The target was an archaeal transcription regulator, an AsnC/Lrp ligand binding domain-containing protein.

Target sequence: MHETFVLINCDLGKEEQIVKSLQEIEYVKEVQATHGVYDVVAKLETKTEKELTDIVRQKILGLGPVHSVLTLFAQ

Starting nanobody (VHH) binder, numbered sequentially along the chain: EVQLVESGGGLVQPGGSLTLSCAASGFTDSISLMAWYRQAPGKKRELVAYILDDGGPYYMKSVKGRFTISRDNAKNSVYLQMNSLRAEDTAVYYCAAATPGSDDPYWGQGTLVTVSS

The predicted pose of the binder on its target:
Amino acid sequence: MHETFVLINCDLGKEEQIVKSLQEIEYVKEVQATHGVYDVVAKLETKTEKELTDIVRQKILGLGPVHSVLTLFAQ
Amino acid sequence: EVQLVESGGGLVQPGGSLTLSCAASGFTDSISLMAWYRQAPGKKRELVAYILDDGGPYYMKSVKGRFTISRDNAKNSVYLQMNSLRAEDTAVYYCAAATPGSDDPYWGQGTLVTVSS
């Protein structure tokens, strides 16, 4: 089981849209809007590192308002 | 040249306390995130805590209530106050830092913490 935090920058005012979109993804366990440089933080739990990479590239970076994603592997 | 230098590791008895420090240098952008990781012998490196530039800290469940992360933005430094230390906290502790828009953090070389009777 891999735990990862993804830290997201997005278009101004789109934080709630991003949070709601991420909450629909099965592997996303926690999502919240943040203050400061990052706009949204999500916690993902996957069985493999490849599953994580695929979700980030296909389902998170593919959201229109998302500018960048930092991945912070927890374990 | 970007550098992260950890210090403050050492030998401490169970129930004891220790403060780790990490100084960042060579960054041309602001540091958006600083974190502490640890790696025990034979285990994978795991996150301990992170702190955003002006956001609240986040702690993994195993250390919440015992460890406190803080940062000094003027010094580009992050600290980890470790209280109520246990044998399972024994590990090499690594500092990490990220800048806005980067995909991966920068890593320090680690400082050893040993909790032993």

All structures and effects on binding were computed, and none was tested by experiment.

The first trial made the edits D54N and T99D in the starting design. D54, in CDR2, had grazed target H35 and G36, and T99, in CDR3, had grazed target Y38. Against this baseline, the pair lowered predicted affinity and was dropped. The variant could not be placed reliably on the target, and such faint original contacts did not explain the loss.

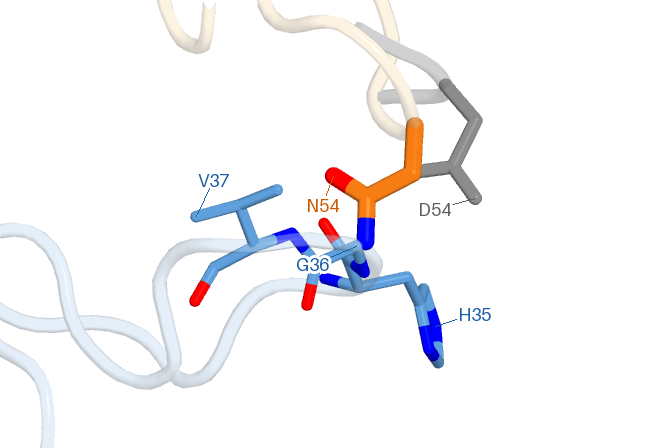
D54N overlaid on the earlier pose, with the old side chain gray, the new one orange and target H35, G36 and V37 blue. The close-ups each come from a single predicted structure, whose polar contacts are dashed; the discussion ignores those that don't recur across predictions.

The second trial combined P100S and D103I in CDR3, where P100 rested on target V37 and D103 skimmed target V69, L70 and T71. The edits likely made a looser binder and were not kept. No dependable pose emerged. Losing the rigid proline may have loosened the loop, although its effect was not isolated.

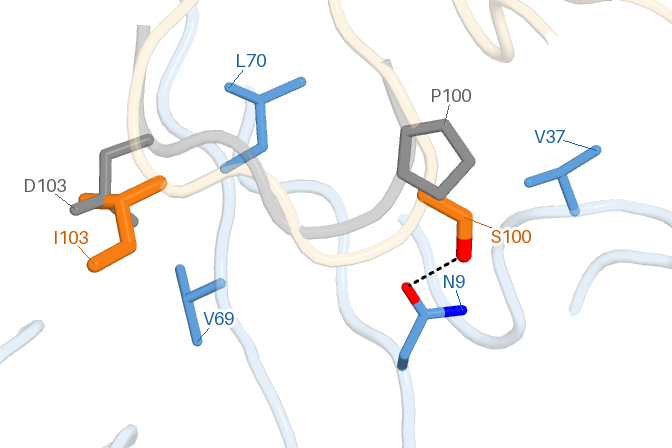
D103I and P100S with target N9, V37, V69 and L70.

The third trial paired S32M with Y58L. S32, in CDR1, lay against target V37 and Y38 and hydrogen-bonded to the latter, whereas Y58, in CDR2, had no lasting contact. With both edits in place, the binder was predicted to bind more loosely, and they were discarded. The pose was uncertain, but methionine could not have reproduced a hydrogen bond made by the serine hydroxyl.

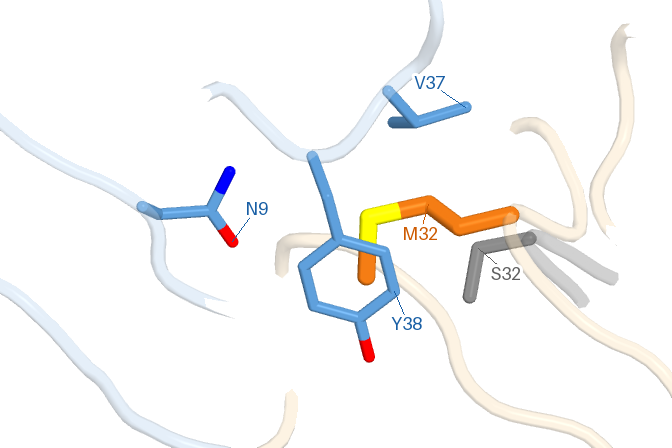
S32M with target N9, V37 and Y38.

The fourth trial introduced Y50W and D53E in CDR2. Y50 had packed against target F5 and L72, and D53 against target V37. The predicted effect was stronger binding, and the variant became the working design.

W50 kept both of the tyrosine's partners and also reached target L7 and V41, while E53 only brushed V37. Binder K44 gained a salt bridge to target E49, and binder D54 gained packing against target G36 and a hydrogen bond to the V37 backbone. In exchange, binder Y37 and L47 lost hydrogen bonds to the backbone of target F73 and A74, and L47 left target F5. The larger indole ring plausibly covered the hydrophobic face of the target's strands more fully, though neither edit was tried alone.

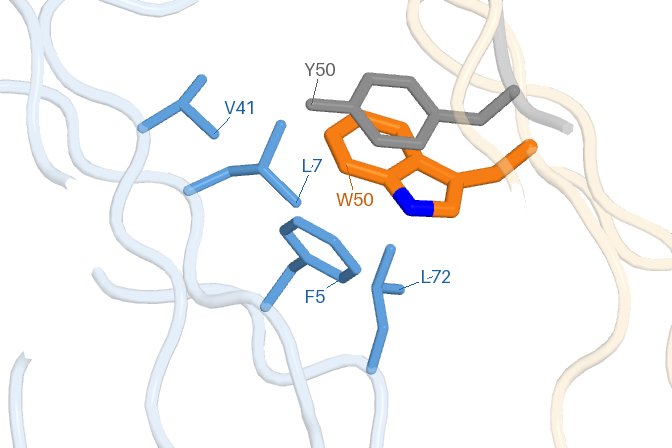
Y50W with target F5, L7, V41 and L72.

The fifth trial, W50Q, replaced the tryptophan lying across target F5, L7, V41 and L72. The variant ranked far below the working design in predicted binding, so W50 stayed. No reliable pose was found. Glutamine, being smaller and polar, was presumably a poor cover for this nonpolar patch.

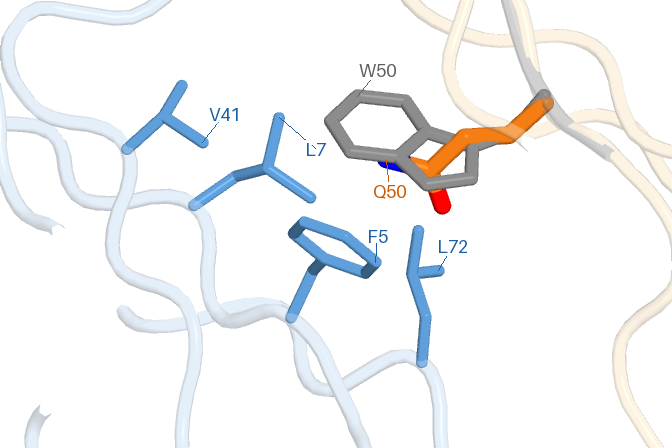
W50Q overlaid on the earlier pose, with target F5, L7, V41 and L72.

In the sixth trial, W50Y returned tyrosine to the same patch, and L52E replaced a CDR2 leucine that leaned on target Y38. When evaluated, the pair hurt computed binding greatly and was rejected. The binding mode was unresolved. A smaller ring and a charge at a hydrophobic contact could both have contributed.

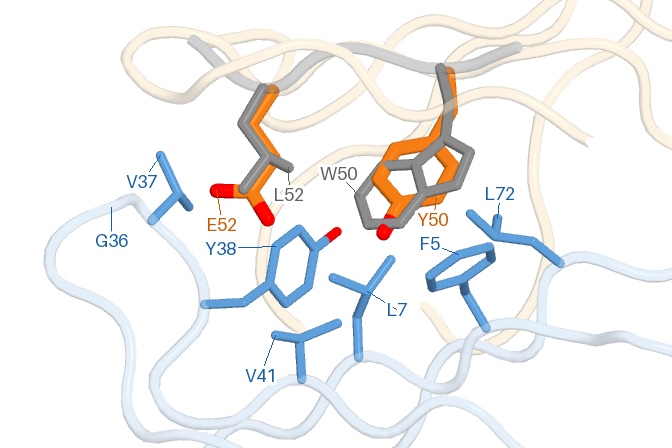
W50Y and L52E with target F5, L7, G36, V37, Y38, V41 and L72.

The seventh trial made Y58R and S102T, at residues in glancing contact with target Q32 and L70, respectively. Predicted affinity stayed near baseline, and the working design was unchanged. R58 brushed target F5, Q32 and V41, T102 still skimmed L70, and binder D54 lost its packing against target G36 and V37. Both edited side chains seemed too peripheral to add much.

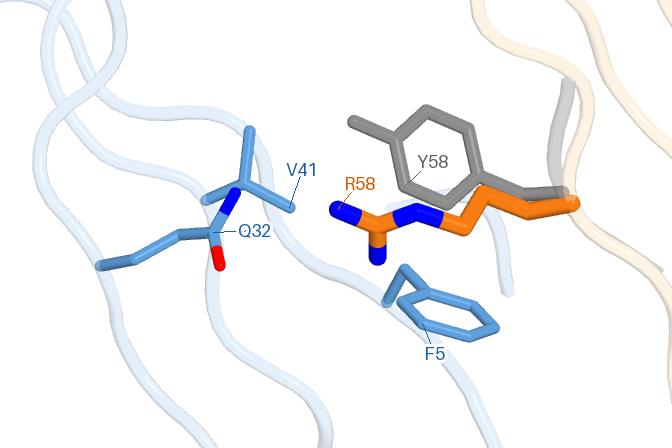
Y58R with target F5, Q32 and V41.

The eighth trial tested S32Y alone, at the serine that sat against target V37 and Y38 and hydrogen-bonded to Y38. The edit likely made a much looser binder and was not retained. The variant had no trustworthy pose, perhaps because so large a ring was hard to accommodate without disturbing neighboring contacts.

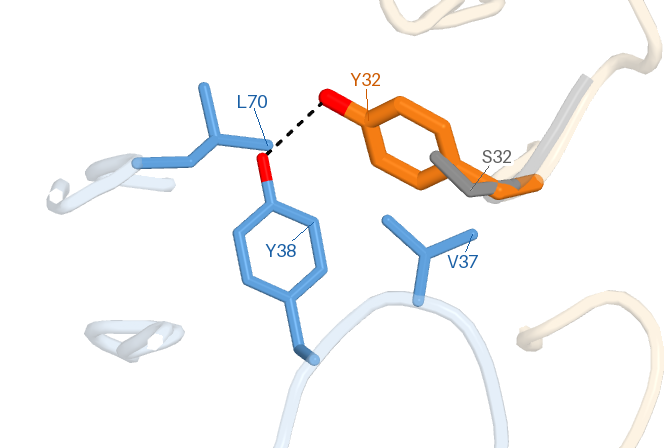
S32Y with target V37, Y38 and L70.

The ninth trial combined L52M and D54E. L52 had contacted target Y38, while D54 had lain against target G36 and V37 and bonded to the V37 backbone. Once edited, the binder held the target more loosely in the prediction, and the pair was set aside. M52 reached target T34 as well as Y38, but E54 only grazed H35. Binder Y58 gained contacts with target F5, Q32 and V41, yet binder S32 and L33 lost target Y38 and L7, respectively. The longer side chains may have shifted the binder at the expense of CDR1.

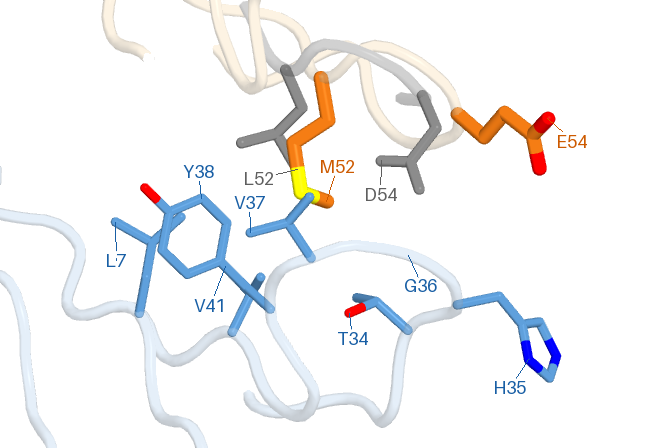
L52M and D54E with target L7, T34, H35, G36, V37, Y38 and V41.

The tenth trial made P105L, at a CDR3 proline that scarcely reached target L70. The expected effect was stronger binding, and the edit joined the working design. L105 packed against L70, although binder D54 lost its packing against target G36. The longer nonpolar side chain probably turned a marginal contact into a useful hydrophobic one.

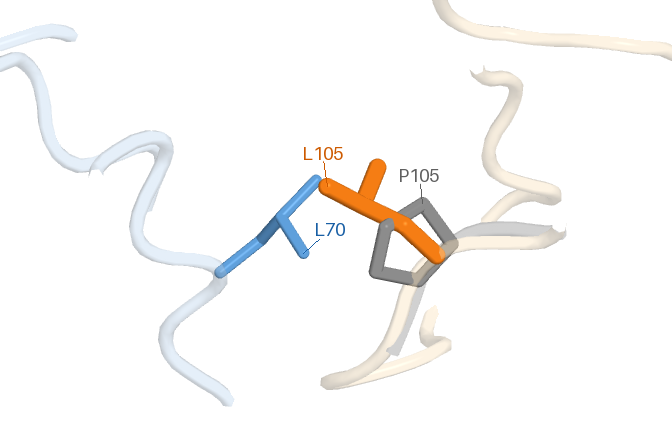
P105L with target L70.

The eleventh trial paired G101A with L105T. G101 had lightly touched target N9 and S68, and L105 had rested on target L70. The variant was predicted to rank far below the working design and was dropped. Neither new residue held a steady contact. Binder S32 lost packing against target Y38 and binder Y37 lost its hold on target L72, although binder Y58 gained target F5. Threonine was probably too short and polar to replace leucine, but the alanine may also have constrained the loop.

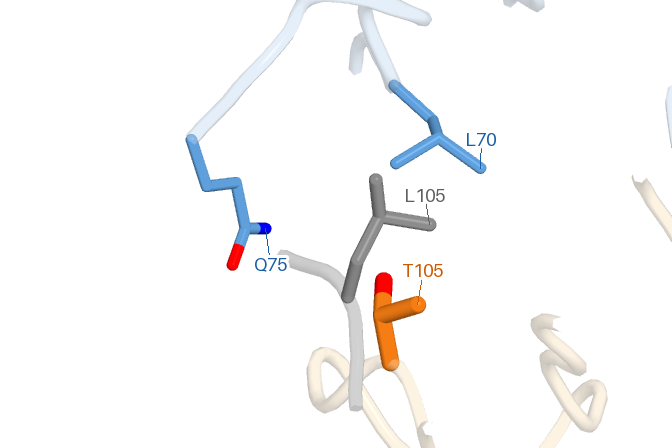
L105T with target L70 and Q75.

The twelfth trial, S102A, removed a hydroxyl from a CDR3 residue that skimmed target L70. The edit neither helped nor hurt modeled binding appreciably and was not carried forward. A102 touched L70 just as lightly, suggesting that the hydroxyl contributed little.

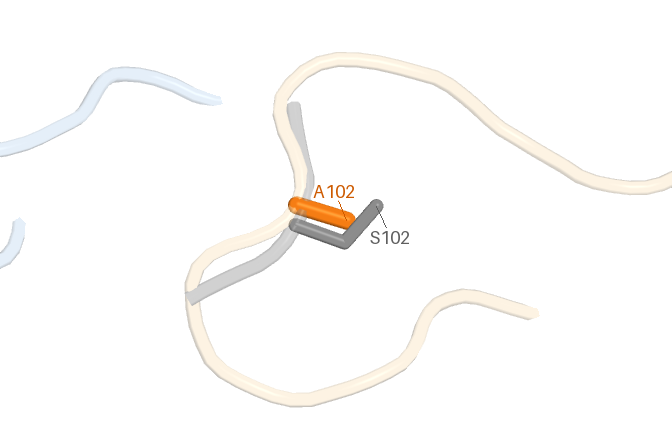
S102A, with no target residue near enough to be drawn.

The thirteenth trial combined S32Y and P100Q. Both original residues lay against target V37, and S32 also packed against and bonded to target Y38. Relative to the working design, the pair sharply lowered predicted affinity and was rejected. Y32 retained the serine's contacts, including the hydrogen bond, but Q100 had no stable partner. Binder R45 and L52 lost target A74 and Y38, and binder D54 lost its bond to the target backbone. New packing by binder Y58 and W107 apparently did not offset these losses.

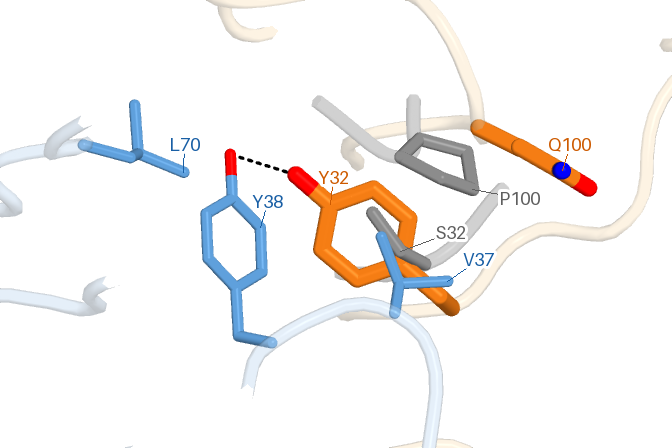
S32Y and P100Q with target V37, Y38 and L70.

The fourteenth trial made S32L and L52V, at two residues that met target Y38, with S32 also touching V37. Carrying these edits, the binder was expected to bind more loosely, and neither was kept. Both new side chains packed against V37 and Y38, but the hydrogen bond from position 32 disappeared. Among other shifts, binder K44 lost its salt bridge to target E49, and binder Y37 moved its hydrogen bond from the backbone of target L72 to that of F73. Extra nonpolar contact seemingly did not repay the lost polar interactions.

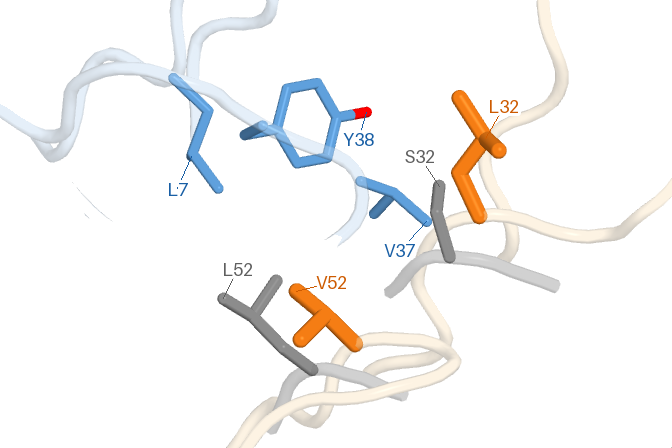
S32L and L52V with target L7, V37 and Y38.

The fifteenth trial introduced S32I and L33N in CDR1, where S32 engaged target V37 and Y38 and L33 lay on target L7 and L72. The variant likely ranked far below the working design as a binder and was discarded. It could not be positioned with confidence. Removing the hydroxyl and placing an amide against two leucines were both plausible causes.

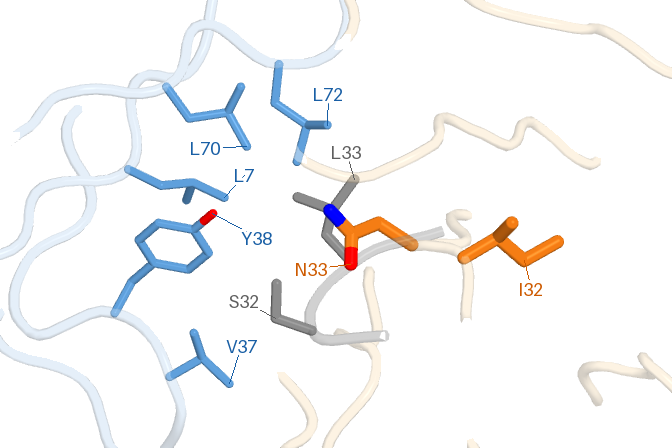
L33N and S32I with target L7, V37, Y38, L70 and L72.

The sixteenth trial paired D54N with Y58G. D54 had packed against target V37 and bonded to its backbone, while Y58 had only brushed target Q32. The predicted effect was stronger binding, and both edits entered the working design.

N54 bonded instead to the backbone of target T34, and G58 made no steady contact. Binder L52 gained target T34, binder K44 took over from R45 against target A74, and R45 formed a backbone-to-backbone hydrogen bond with target Q75. Binder Y37 and W50 lost packing against target L72 and L7, respectively. A neutral amide and the removal of a bulky ring may have let CDR2 settle differently. D54N had fared worse alongside T99D in the first trial, so it could not be credited alone.

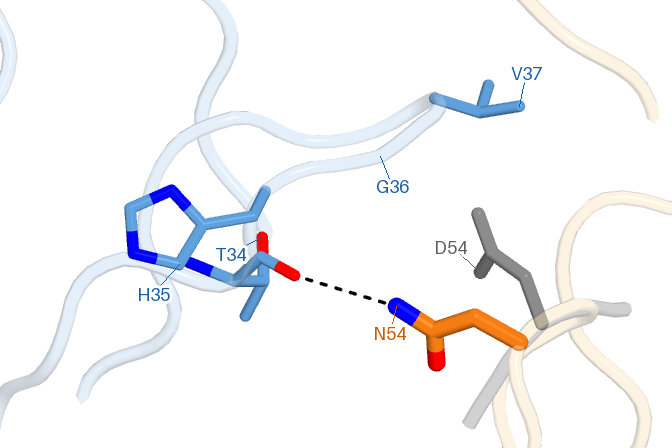
D54N with target T34, H35, G36 and V37.

The seventeenth trial made S32G and L52D. S32 still engaged target V37 and Y38, and L52 now lay against target T34 and Y38. The pair likely made a far looser binder and was not kept. No credible pose was obtained. Deleting one side chain and charging the other probably deprived Y38 of suitable partners.

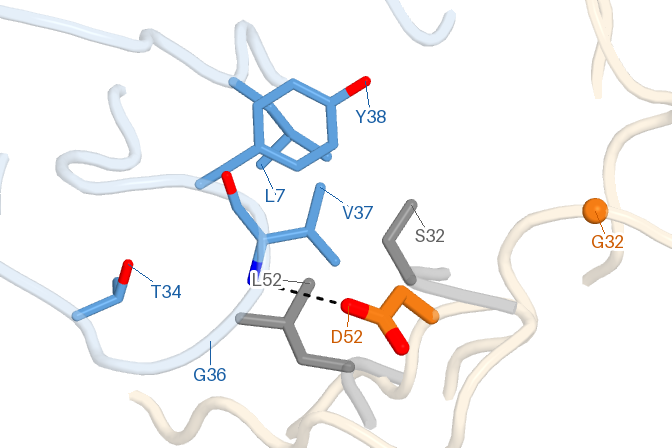
L52D and S32G with target L7, T34, G36, V37 and Y38.

The eighteenth trial combined N54D and Y59E in CDR2. N54 had bonded to the backbone of target T34, and Y59 had grazed target E3 and F5. With these edits, the binder was predicted to bind much more loosely, and the working design stood. D54 returned to the backbone of target V37, and E59 found no lasting contact. Binder K44 lost target A74 and Q75, and binder L52 lost T34. Repulsion near target E3 and reversal of the CDR2 rearrangement were both possible explanations.

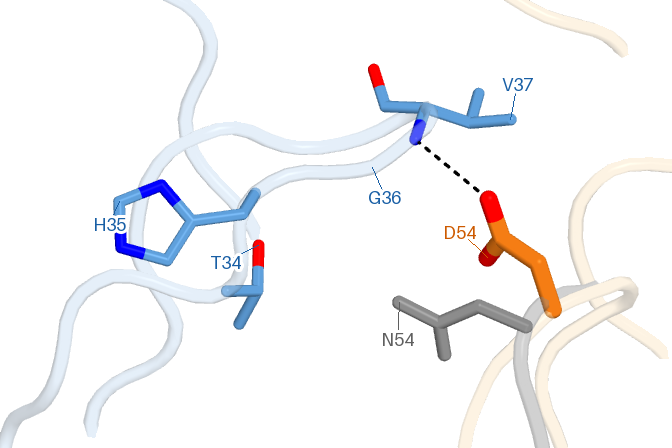
N54D with target T34, H35, G36 and V37.

The nineteenth trial made L33Y and W50Y. L33 had contacted target L7 and L72, and W50 had covered target F5, V41 and L72. Compared with the working design, the edits greatly lowered predicted affinity and were rejected. The pose remained undetermined. Tyrosine may have been too bulky at position 33 and too small at position 50.

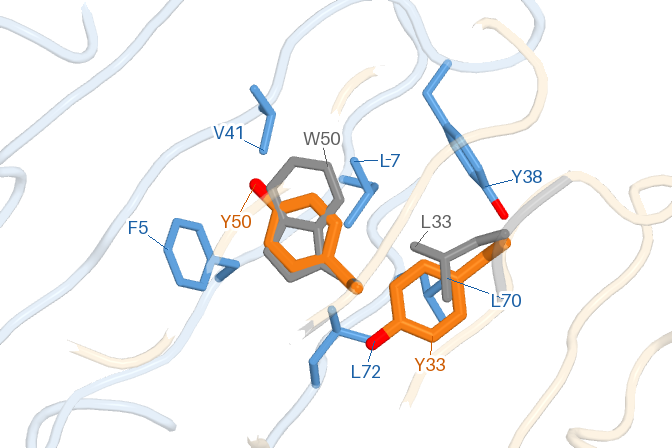
W50Y and L33Y overlaid on the earlier pose, with target F5, L7, Y38, V41, L70 and L72.

The best design overall came from the sixteenth trial and carried Y50W, D53E, D54N, Y58G and P105L. It was predicted to bind far better than the starting design, with a confidently modeled interface.

Final sequence: EVQLVESGGGLVQPGGSLTLSCAASGFTDSISLMAWYRQAPGKKRELVAWILENGGPGYMKSVKGRFTISRDNAKNSVYLQMNSLRAEDTAVYYCAAATPGSDDLYWGQGTLVTVSS

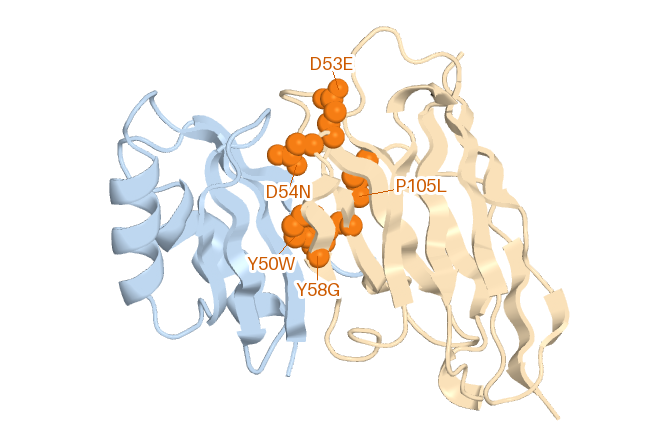
The final complex, with the target pale blue, the binder pale orange and side chains that differ from the start as orange spheres.

Taken together, the predictions favored hydrophobic cover for the target's strand residues F5, L7, V41, L70 and L72. The binder supplied this through a large aromatic side chain at W50 and through leucines at 33, 47 and 105, the last of which lay on L72 in the final model. The target loop from T34 to Y38 suited a mixed set of binder residues: a small hydrogen-bonding serine at 32, nonpolar L52 and P100, and, in combination with G58, a neutral amide at 54 that bonded to the target backbone. The framework completed the interface, with binder K44 and K61 forming salt bridges to target E49 and E45, and binder Y37 and R45 bonding to the backbone of target L72 and Q75, although these positions were never edited.

The predictions disfavored every variant that replaced binder S32 or P100, shrank W50, put an acid at 52 or 59, or placed a more polar residue at 33 or 105. Of these edits, only W50Q and S32Y were isolated, so the evidence was firmest for keeping a large aromatic at 50 and avoiding one at 32.